Researcher: The target is the PKHD-type hydroxylase Tgr7_2199 from Thioalkalivibrio sulfidiphilus.

Target sequence: MLLTIPELLDAAQLAEIRRLLADAPFTDGRYSAGADARRVKHNEEVDPSDTRVRALNQLVLMPLYRHETFQAAALPRKLSGAFFARYLPGMQYGAHVDDPVMGPEGGRYRTDVSVTVFIGEPQSYEGGELVVETDFGEQQVKLPAGHAVIYPSSSLHRVSPVTGGERLVAVAWAESMVRDPARRQMLYELYQVHEALRRDNPDAEVTRRAGHVRANLMRMWADV

Starting minibinder: MTREERYLQFLVEELEDVEDLDGISQEEIEDYREEFAEFVKEVRAEDDPDEPPPTPAELREMFAYYFNLALDKLDERRR

Co-folded model of the target and the binder:
């Protein structure tokens, strides 16, 4: 399931992120990629050991973690640190599937859900679409600053070549309590059904039953 | 102590006397990275001599992870 999270970051958060990134040390982005992805990765990333990264992570990951839609859709058990990537003209990321396990010894996580948070405005760069393959073709994603998109990390995806301006994003992964993307989608849709029922008929038996079914499916499918 | 606990403790001890944890220069960070890399190689060789040495890419990833954890731990202690 490919899902947009509108306005994840407010204007103040976005302004502070941009201020911190203005002088941040961008290095070769291939350091964060596994062997196969590295062959097609052409971008830059903020050095994750730079002391600004801790503040940048708080600005991005706390809103993400607290977001009701993200919680309901990704069902996160663990979040990675954020990687702050930029694509200058001529840069791109060829088609790949993310590594299934990332992180160093002692900090490993499954990459069940990919998160891209847009920091630059879409009109400020040319090309640079995130392109995700789905069962019904490709979806191109180029969102307003402060928006995020999430999608299964098992998806084949790429970043089309940037031909002008600068694409600036934060990228993170969630290890989900529910590994199966189809089950995550069913749980998210049932969450939406239950929320609509609670809004319209909070005390109805059908509302209570929808909540019970979702809770028990979570109990059956979640790993914690 | 586990390997992971040793890695974190090494950096906590290296950094505990630094007054401005947000003002560590890139040159200083490279020095810490090099020292940490040598420590990781020593710990791995001691623990399991038959284990292949870590790659440079692995060492960079490990450093970034434990360096940030050490900084967070020190900030928490200073509050």
């Amino acid at each position: 399931m490919l899902l947009t999270i509108p306005e994840l970051l407010d204007a103040a958060q976005l302004a502070e992120i941009r201020r911190l990134l203005a002088d941040a040390p961008f290095t070769d982005g291939r350091y964060s990629a596994g062997a196969d992805a590295r062959r097609v990765k052409h971008n830059e990333e903020v050095d994750p050991s730079d002391t600004r990264v801790r503040a940048l992570n708080q600005l991005v990951l706390m809103p993400l973690y607290r977001h009701e839609t993200f919680q309901a859709a990704a069902l996160p058990r663990k979040l990675s640190g954020a990687f702050f990537a930029r694509y200058l003209p001529g840069m791109q990321y060829g088609a790949h599937v993310d590594d299934p396990v990332m992180g160093p010894e002692g900090g490993r996580y499954r990459t069940d859900v990919s998160v891209t948070v847009f920091i630059g405005e879409p009109q400020s760069y040319e090309g640079g679409e995130l392109v995700v393959e789905t069962d019904f073709g490709e979806q191109q994603v180029k969102l307003p600053a402060g928006h995020a998109v999430i999608y299964p990390s098992s998806s084949l995806h790429r970043v089309s070549p940037v031909t002008g301006g600068e694409r600036l994003v934060a990228v993170a992964w969630a290890e989900s309590m529910v590994r199966d993307p189809a089950r995550r989608q069913m749980l998210y849709e049932l969450y939406q059904v239950h929320e609509a029922l609670r809004r319209d008929n909070p005390d109805a038996e059908v509302t209570r039953r929808a909540g019970h079914v979702r809770a028990n499916l979570m109990r059956m499918w979640a790993d914690v | 102590m586990t390997r992971e606990e040793r890695y974190l403790q090494f950096l906590v001890e290296e950094l505990e006397d630094v007054e401005d944890l947000d003002g560590i220069s890139q040159e200083e960070i490279e020095d810490y990275r090099e020292e940490f890399a040598e420590f990781v190689k020593e710990v791995r060789a001691e623990d399991d001599p038959d284990e292949p040495p870590p790659t440079p890419a692995e060492l960079r990833e490990m450093f970034a992870y434990y360096f940030n954890l050490a900084l967070d731990k020190l900030d928490e202690r200073r509050r």

Modeller: All structures and binding outcomes here are computed, not measured.

Researcher: The first design swaps Gln26Pro and Ile29Leu in the binder's helix 2. Gln26 touches target Pro25 and hydrogen-bonds to Asp50, while Ile29 rests on target Ser49. Is binding gained or reduced?

Modeller: Reduced, by prediction. Leu29 still meets Ser49, but Pro26 has no lasting contact, and binder Asp22 releases target Thr51 and Arg54. Proline may shift the nearby backbone, though either swap could be responsible. The starting sequence remains the working design.

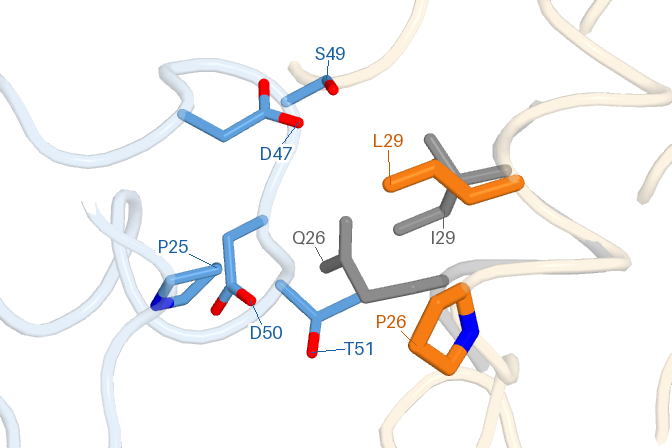
Gln26Pro and Ile29Leu, with old side chains gray, new ones orange, and target residues including Pro25, Ser49 and Asp50 blue. Dashes in these pictures mark polar contacts in a single prediction; the description keeps to bonds found in a majority of the models.

Researcher: In helix 3, binder Ala57 has no steady partner, while Asn68 bonds to target Pro48's backbone and touches Arg54. Which direction does binding move with Ala57Leu and Asn68Gln?

Modeller: Upward, in the prediction, making this the working design. Leu57 reaches target Tyr31, and Gln68 bonds to the backbones of target Pro48 and Asp50 while touching Val53. Extra reach plausibly helps both: leucine can cover an aromatic ring, and glutamine can find another backbone partner. Their shares cannot be separated.

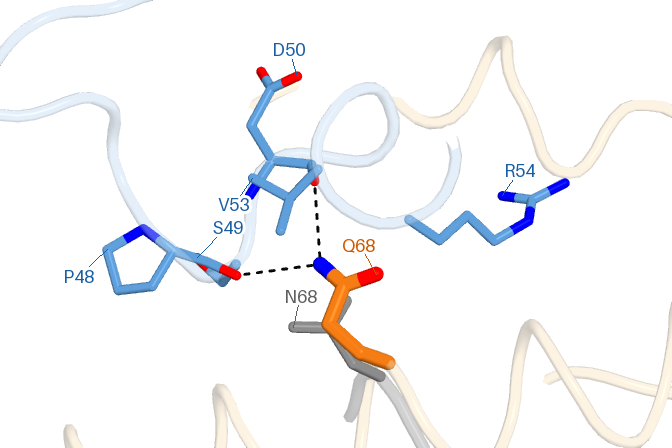
Asn68Gln beside target Pro48, Asp50, Val53 and Arg54.

Researcher: Binder loop residue Leu21 only grazes target Thr51 and Arg54. Is Leu21Thr tolerated without loss of affinity?

Modeller: Yes, with predicted affinity about unchanged. Thr21 hydrogen-bonds to Arg54, but packing around target Pro104 and Glu105 thins, perhaps offsetting that gain. Leu21 stays.

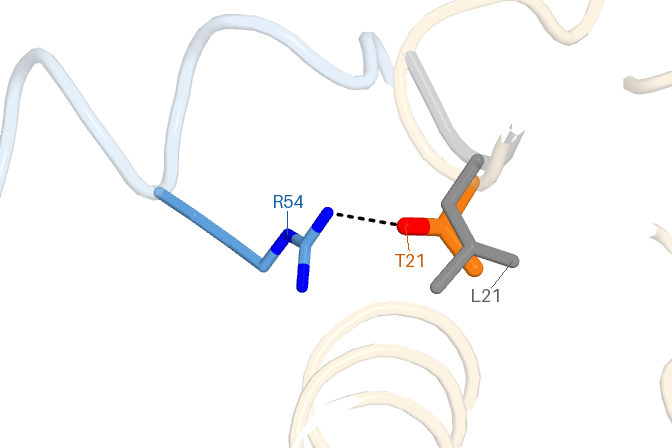
Leu21Thr beside target Arg54.

Researcher: Binder Arg33, in helix 2, forms a salt bridge with target Asp47 and a hydrogen bond with Ser49. Asp75, in helix 3, pairs with target Arg54. What happens with Arg33Phe and Asp75Glu?

Modeller: Predicted binding stays about level, and neither is kept. Phe33 finds no steady partner, and Glu75 simply lies against Arg54. Binder Asp72 picks up a bridge to that arginine as Asp22 loses one, which may partly compensate.

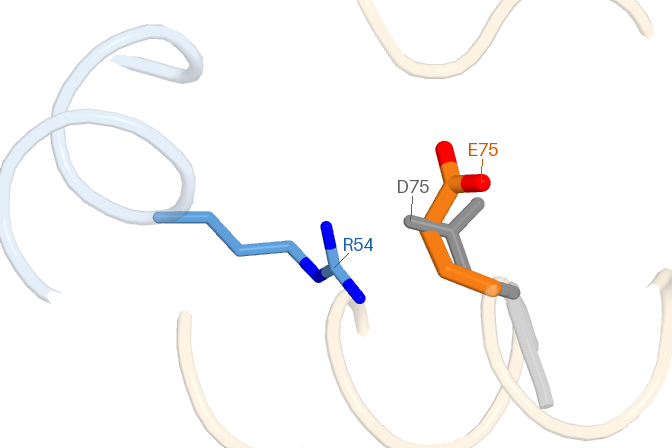
Asp75Glu beside target Arg54.

Researcher: Binder loop residue Asp22 pairs with target Arg54 and bonds through its own backbone to Thr51. Arg60, in helix 3, leans on target Tyr31. Is binding gained or reduced with Asp22Ala and Arg60Met?

Modeller: Reduced, as modelled, so both are dropped. Ala22 keeps the backbone bond without the salt bridge, and Met60 still touches Tyr31. Binder Ile24 leaves target Thr51, and binder Tyr7 and Met62 leave target Glu105. This wider loosening may matter more than the bridge.

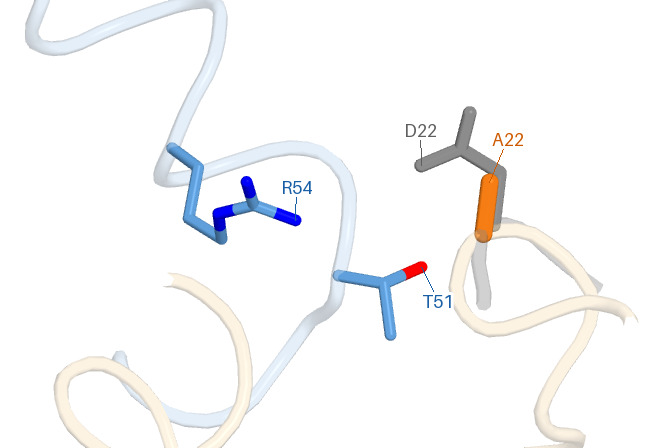
Asp22Ala beside target Thr51 and Arg54.

Researcher: Binder Gln26 bonds to target Asp50, and Ala64, in helix 3, sits against target Pro48 and Ser49. Which way does binding move with Gln26Phe and Ala64Val?

Modeller: Sharply downward, by prediction, so the working design stands. No reliable bound arrangement emerges, leaving no contacts to interpret. Branched valine may crowd the target loop where alanine fits, but phenylalanine could also contribute.

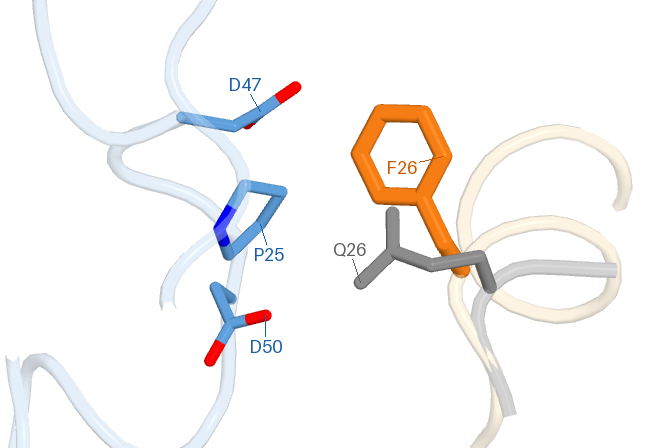
Gln26Phe with target Pro25, Asp47 and Asp50.

Researcher: Next, Gln26Phe, again replacing target Asp50's partner, comes with Glu61Gln in helix 3. Glu61 bonds to target Gly103's backbone and lies against Gly103 and Pro104. Is the pair tolerated without loss of affinity?

Modeller: No, predicted affinity falls, and the pair is set aside. Phe26 merely brushes target Asp47, while Gln61 turns to target Tyr31's backbone. Binder Glu30 also ends up near Asp47, an unfavorable meeting of charges. An aromatic ring may suit this acidic patch poorly, though its effect isn't isolated.

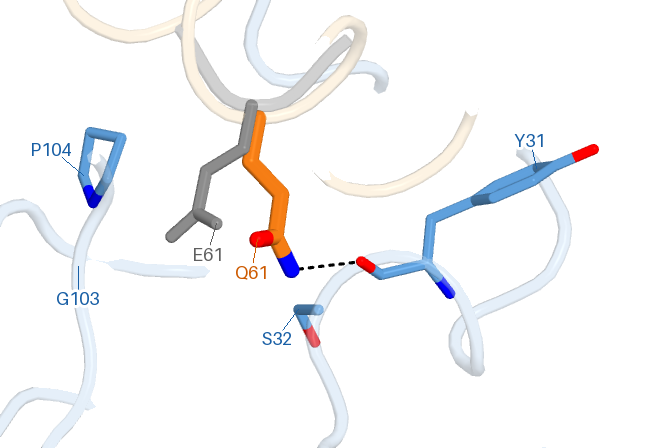
Glu61Gln among target Tyr31, Ser32, Gly103 and Pro104.

Researcher: Binder Ala64 nestles against target Pro48 and Ser49, while Asp72, further along helix 3, hardly reaches target Arg54. What happens when the binder carries Ala64Met and Asp72Trp?

Modeller: Binding is expected to deteriorate greatly, and neither is kept. The binder cannot be placed with confidence. Both designs that enlarge Ala64 this much behave alike, suggesting a tight space, although tryptophan's bulk may add trouble.

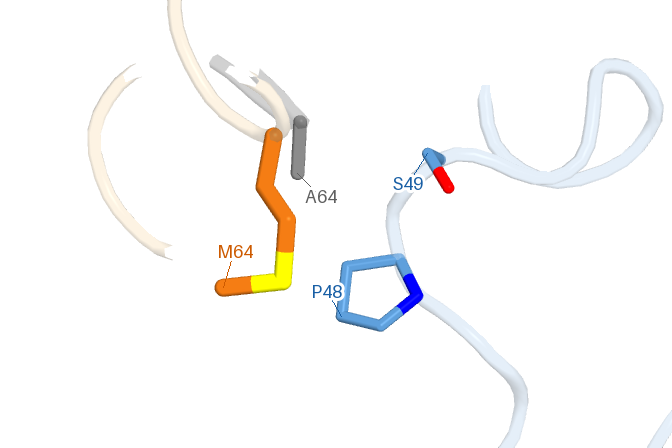
Ala64Met with target Pro48 and Ser49.

Researcher: In helix 3, binder Met62 covers target Pro104 and Glu105, and Asp75 pairs with target Arg54. Is binding gained or reduced with Met62Ser and Asp75Glu?

Modeller: Reduced, in the prediction, so the working design holds. Ser62 touches Pro104 and bonds to Glu105's backbone, and Glu75 keeps the salt bridge. Since Asp75Glu also appears in a level design, losing methionine's broad nonpolar surface seems the likelier cost.

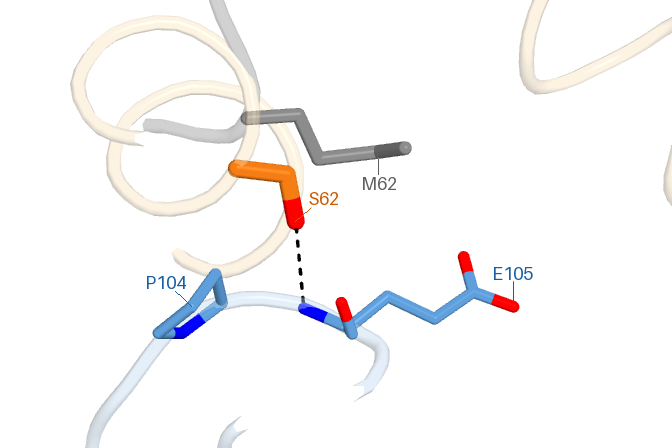
Met62Ser beside target Pro104 and Glu105.

Researcher: Binder Gln26 bonds to target Asp50, and Phe63, in helix 3, presses on target Ser49. Which direction does binding move with Gln26Asn and Phe63Gln?

Modeller: Downward, as computed, and both are discarded. The shorter Asn26 touches target Pro25 instead of bonding to Asp50. Gln63 hydrogen-bonds to Ser49, while binder Phe67 comes off target Thr51. A new polar bond may not repay lost aromatic packing, but either swap could matter.

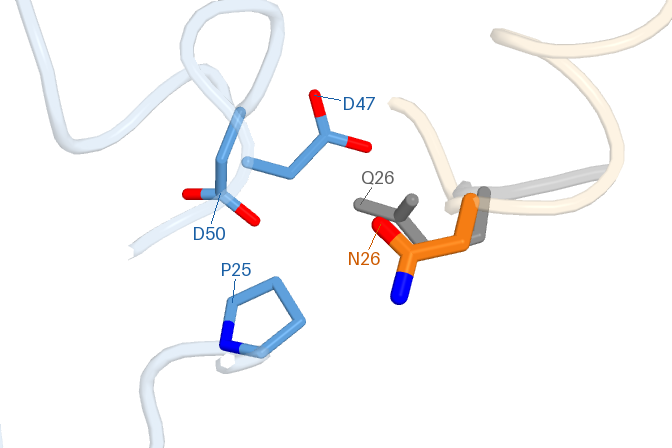
Gln26Asn near target Pro25, Asp47 and Asp50.

Researcher: Binder Glu61 holds target Gly103 and Pro104, and Asp75 bridges to target Arg54. Are Glu61Gln and Asp75Trp tolerated without loss of affinity?

Modeller: Yes, and predicted affinity even improves slightly, giving a new working design. Gln61 only skims target Tyr31 and Pro104. Trp75 lies against Arg54, which now pairs with binder Asp72 instead of Asp22. An aromatic face with an acid nearby suits arginine and may explain the gain, though the swaps aren't separated.

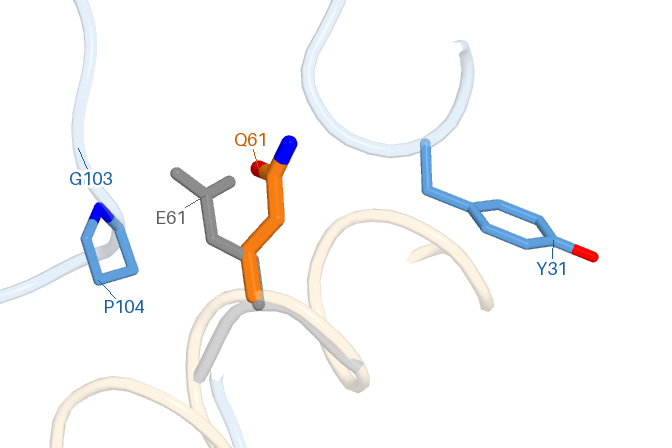
Glu61Gln near target Tyr31, Gly103 and Pro104.

Researcher: Binder Arg33 engages target Asp47 and Ser49, and Ala64 touches target Pro48. What happens with Arg33Gln and Ala64Ser?

Modeller: Binding is predicted to stay about level, so neither is adopted. Gln33 loses both contacts, while Ser64 still meets Pro48. Serine is probably small enough to fit, and Arg33's salt bridge again looks dispensable.

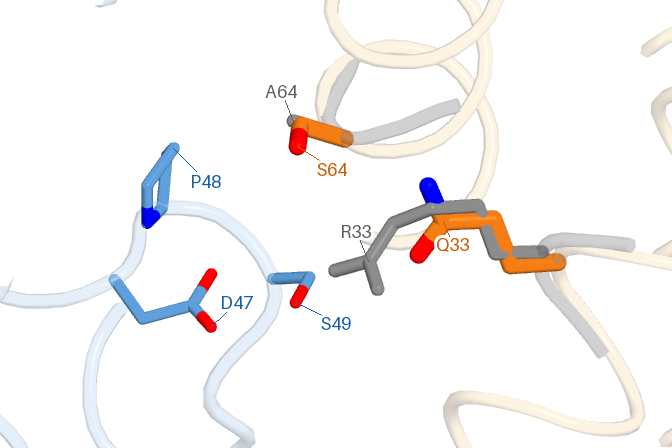
Arg33Gln and Ala64Ser beside target Asp47, Pro48 and Ser49.

Researcher: Binder Arg60 rests on target Tyr31, and Trp75 on target Arg54. Is binding gained or reduced with Arg60Asn and Trp75Tyr?

Modeller: Neither; modelled binding is about the same, and the working design stays. Each new residue keeps its predecessor's partner, so tyrosine plausibly offers a similar aromatic face. Binder Gln26 loses its bond to target Asp50 without evident cost.

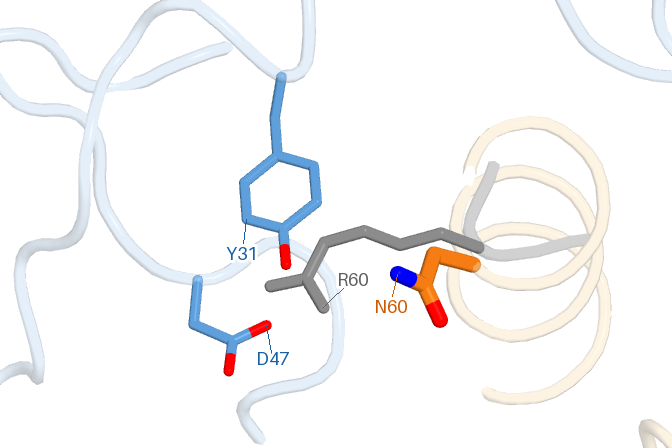
Arg60Asn near target Tyr31 and Asp47.

Researcher: Binder Arg44, in helix 2, forms a salt bridge with target Glu105. Which way does binding move with Arg44Lys?

Modeller: Slightly upward, by prediction, and the swap is kept. Lys44 preserves the bridge, and binder Glu58 no longer sits close to Glu105. Reduced repulsion could account for the small gain.

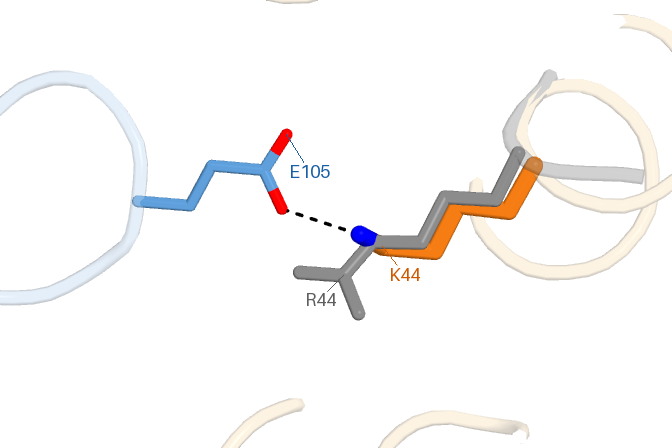
Arg44Lys beside target Glu105.

Researcher: Which design is best overall?

Modeller: The one carrying Arg44Lys, Ala57Leu, Glu61Gln, Asn68Gln and Asp75Trp. It has a confidently modelled interface and is predicted to bind far better than the start.

Its sequence: MTREERYLQFLVEELEDVEDLDGISQEEIEDYREEFAEFVKEVKAEDDPDEPPPTPLELRQMFAYYFQLALDKLWERRR

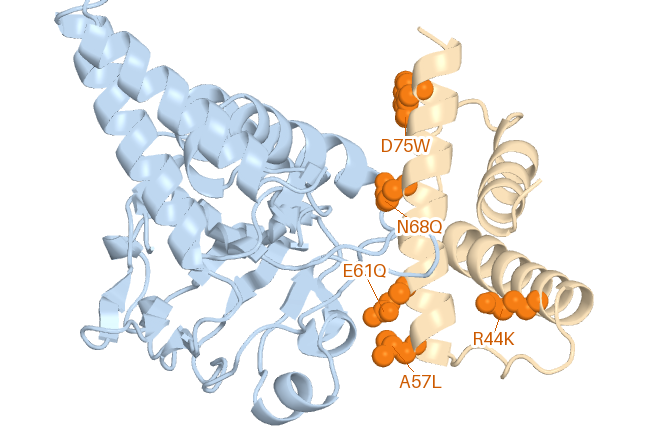
The final complex, with the target pale blue, the binder pale orange and the changed side chains as orange spheres.

Researcher: What does this target want from a binder?

Modeller: The predictions favor an interface carried mainly by helix 3. They prefer nonpolar Leu57 on target Tyr31 together with Gln68, whose amide reaches the backbones of target Pro48 and Asp50. Large hydrophobic side chains seem to suit binder positions 62 and 63. Binder Tyr65 and Tyr66 also engage the loop around target Glu105, and Phe67 covers target Ser49 and Thr51, though these three are never varied.

Target Glu105 appears to favor a positive partner at binder position 44, with lysine slightly ahead. Target Arg54 accepts an aromatic ring at binder position 75 alongside an acid at 72. Binder positions 21 and 33 look forgiving.

The predictions argue most strongly for keeping binder position 64 small, as alanine or serine, and avoiding valine or methionine. They also favor retaining Gln26, since every design replacing it fares worse, although its hydrogen bond alone doesn't explain that. Both cautions are inferences from paired swaps.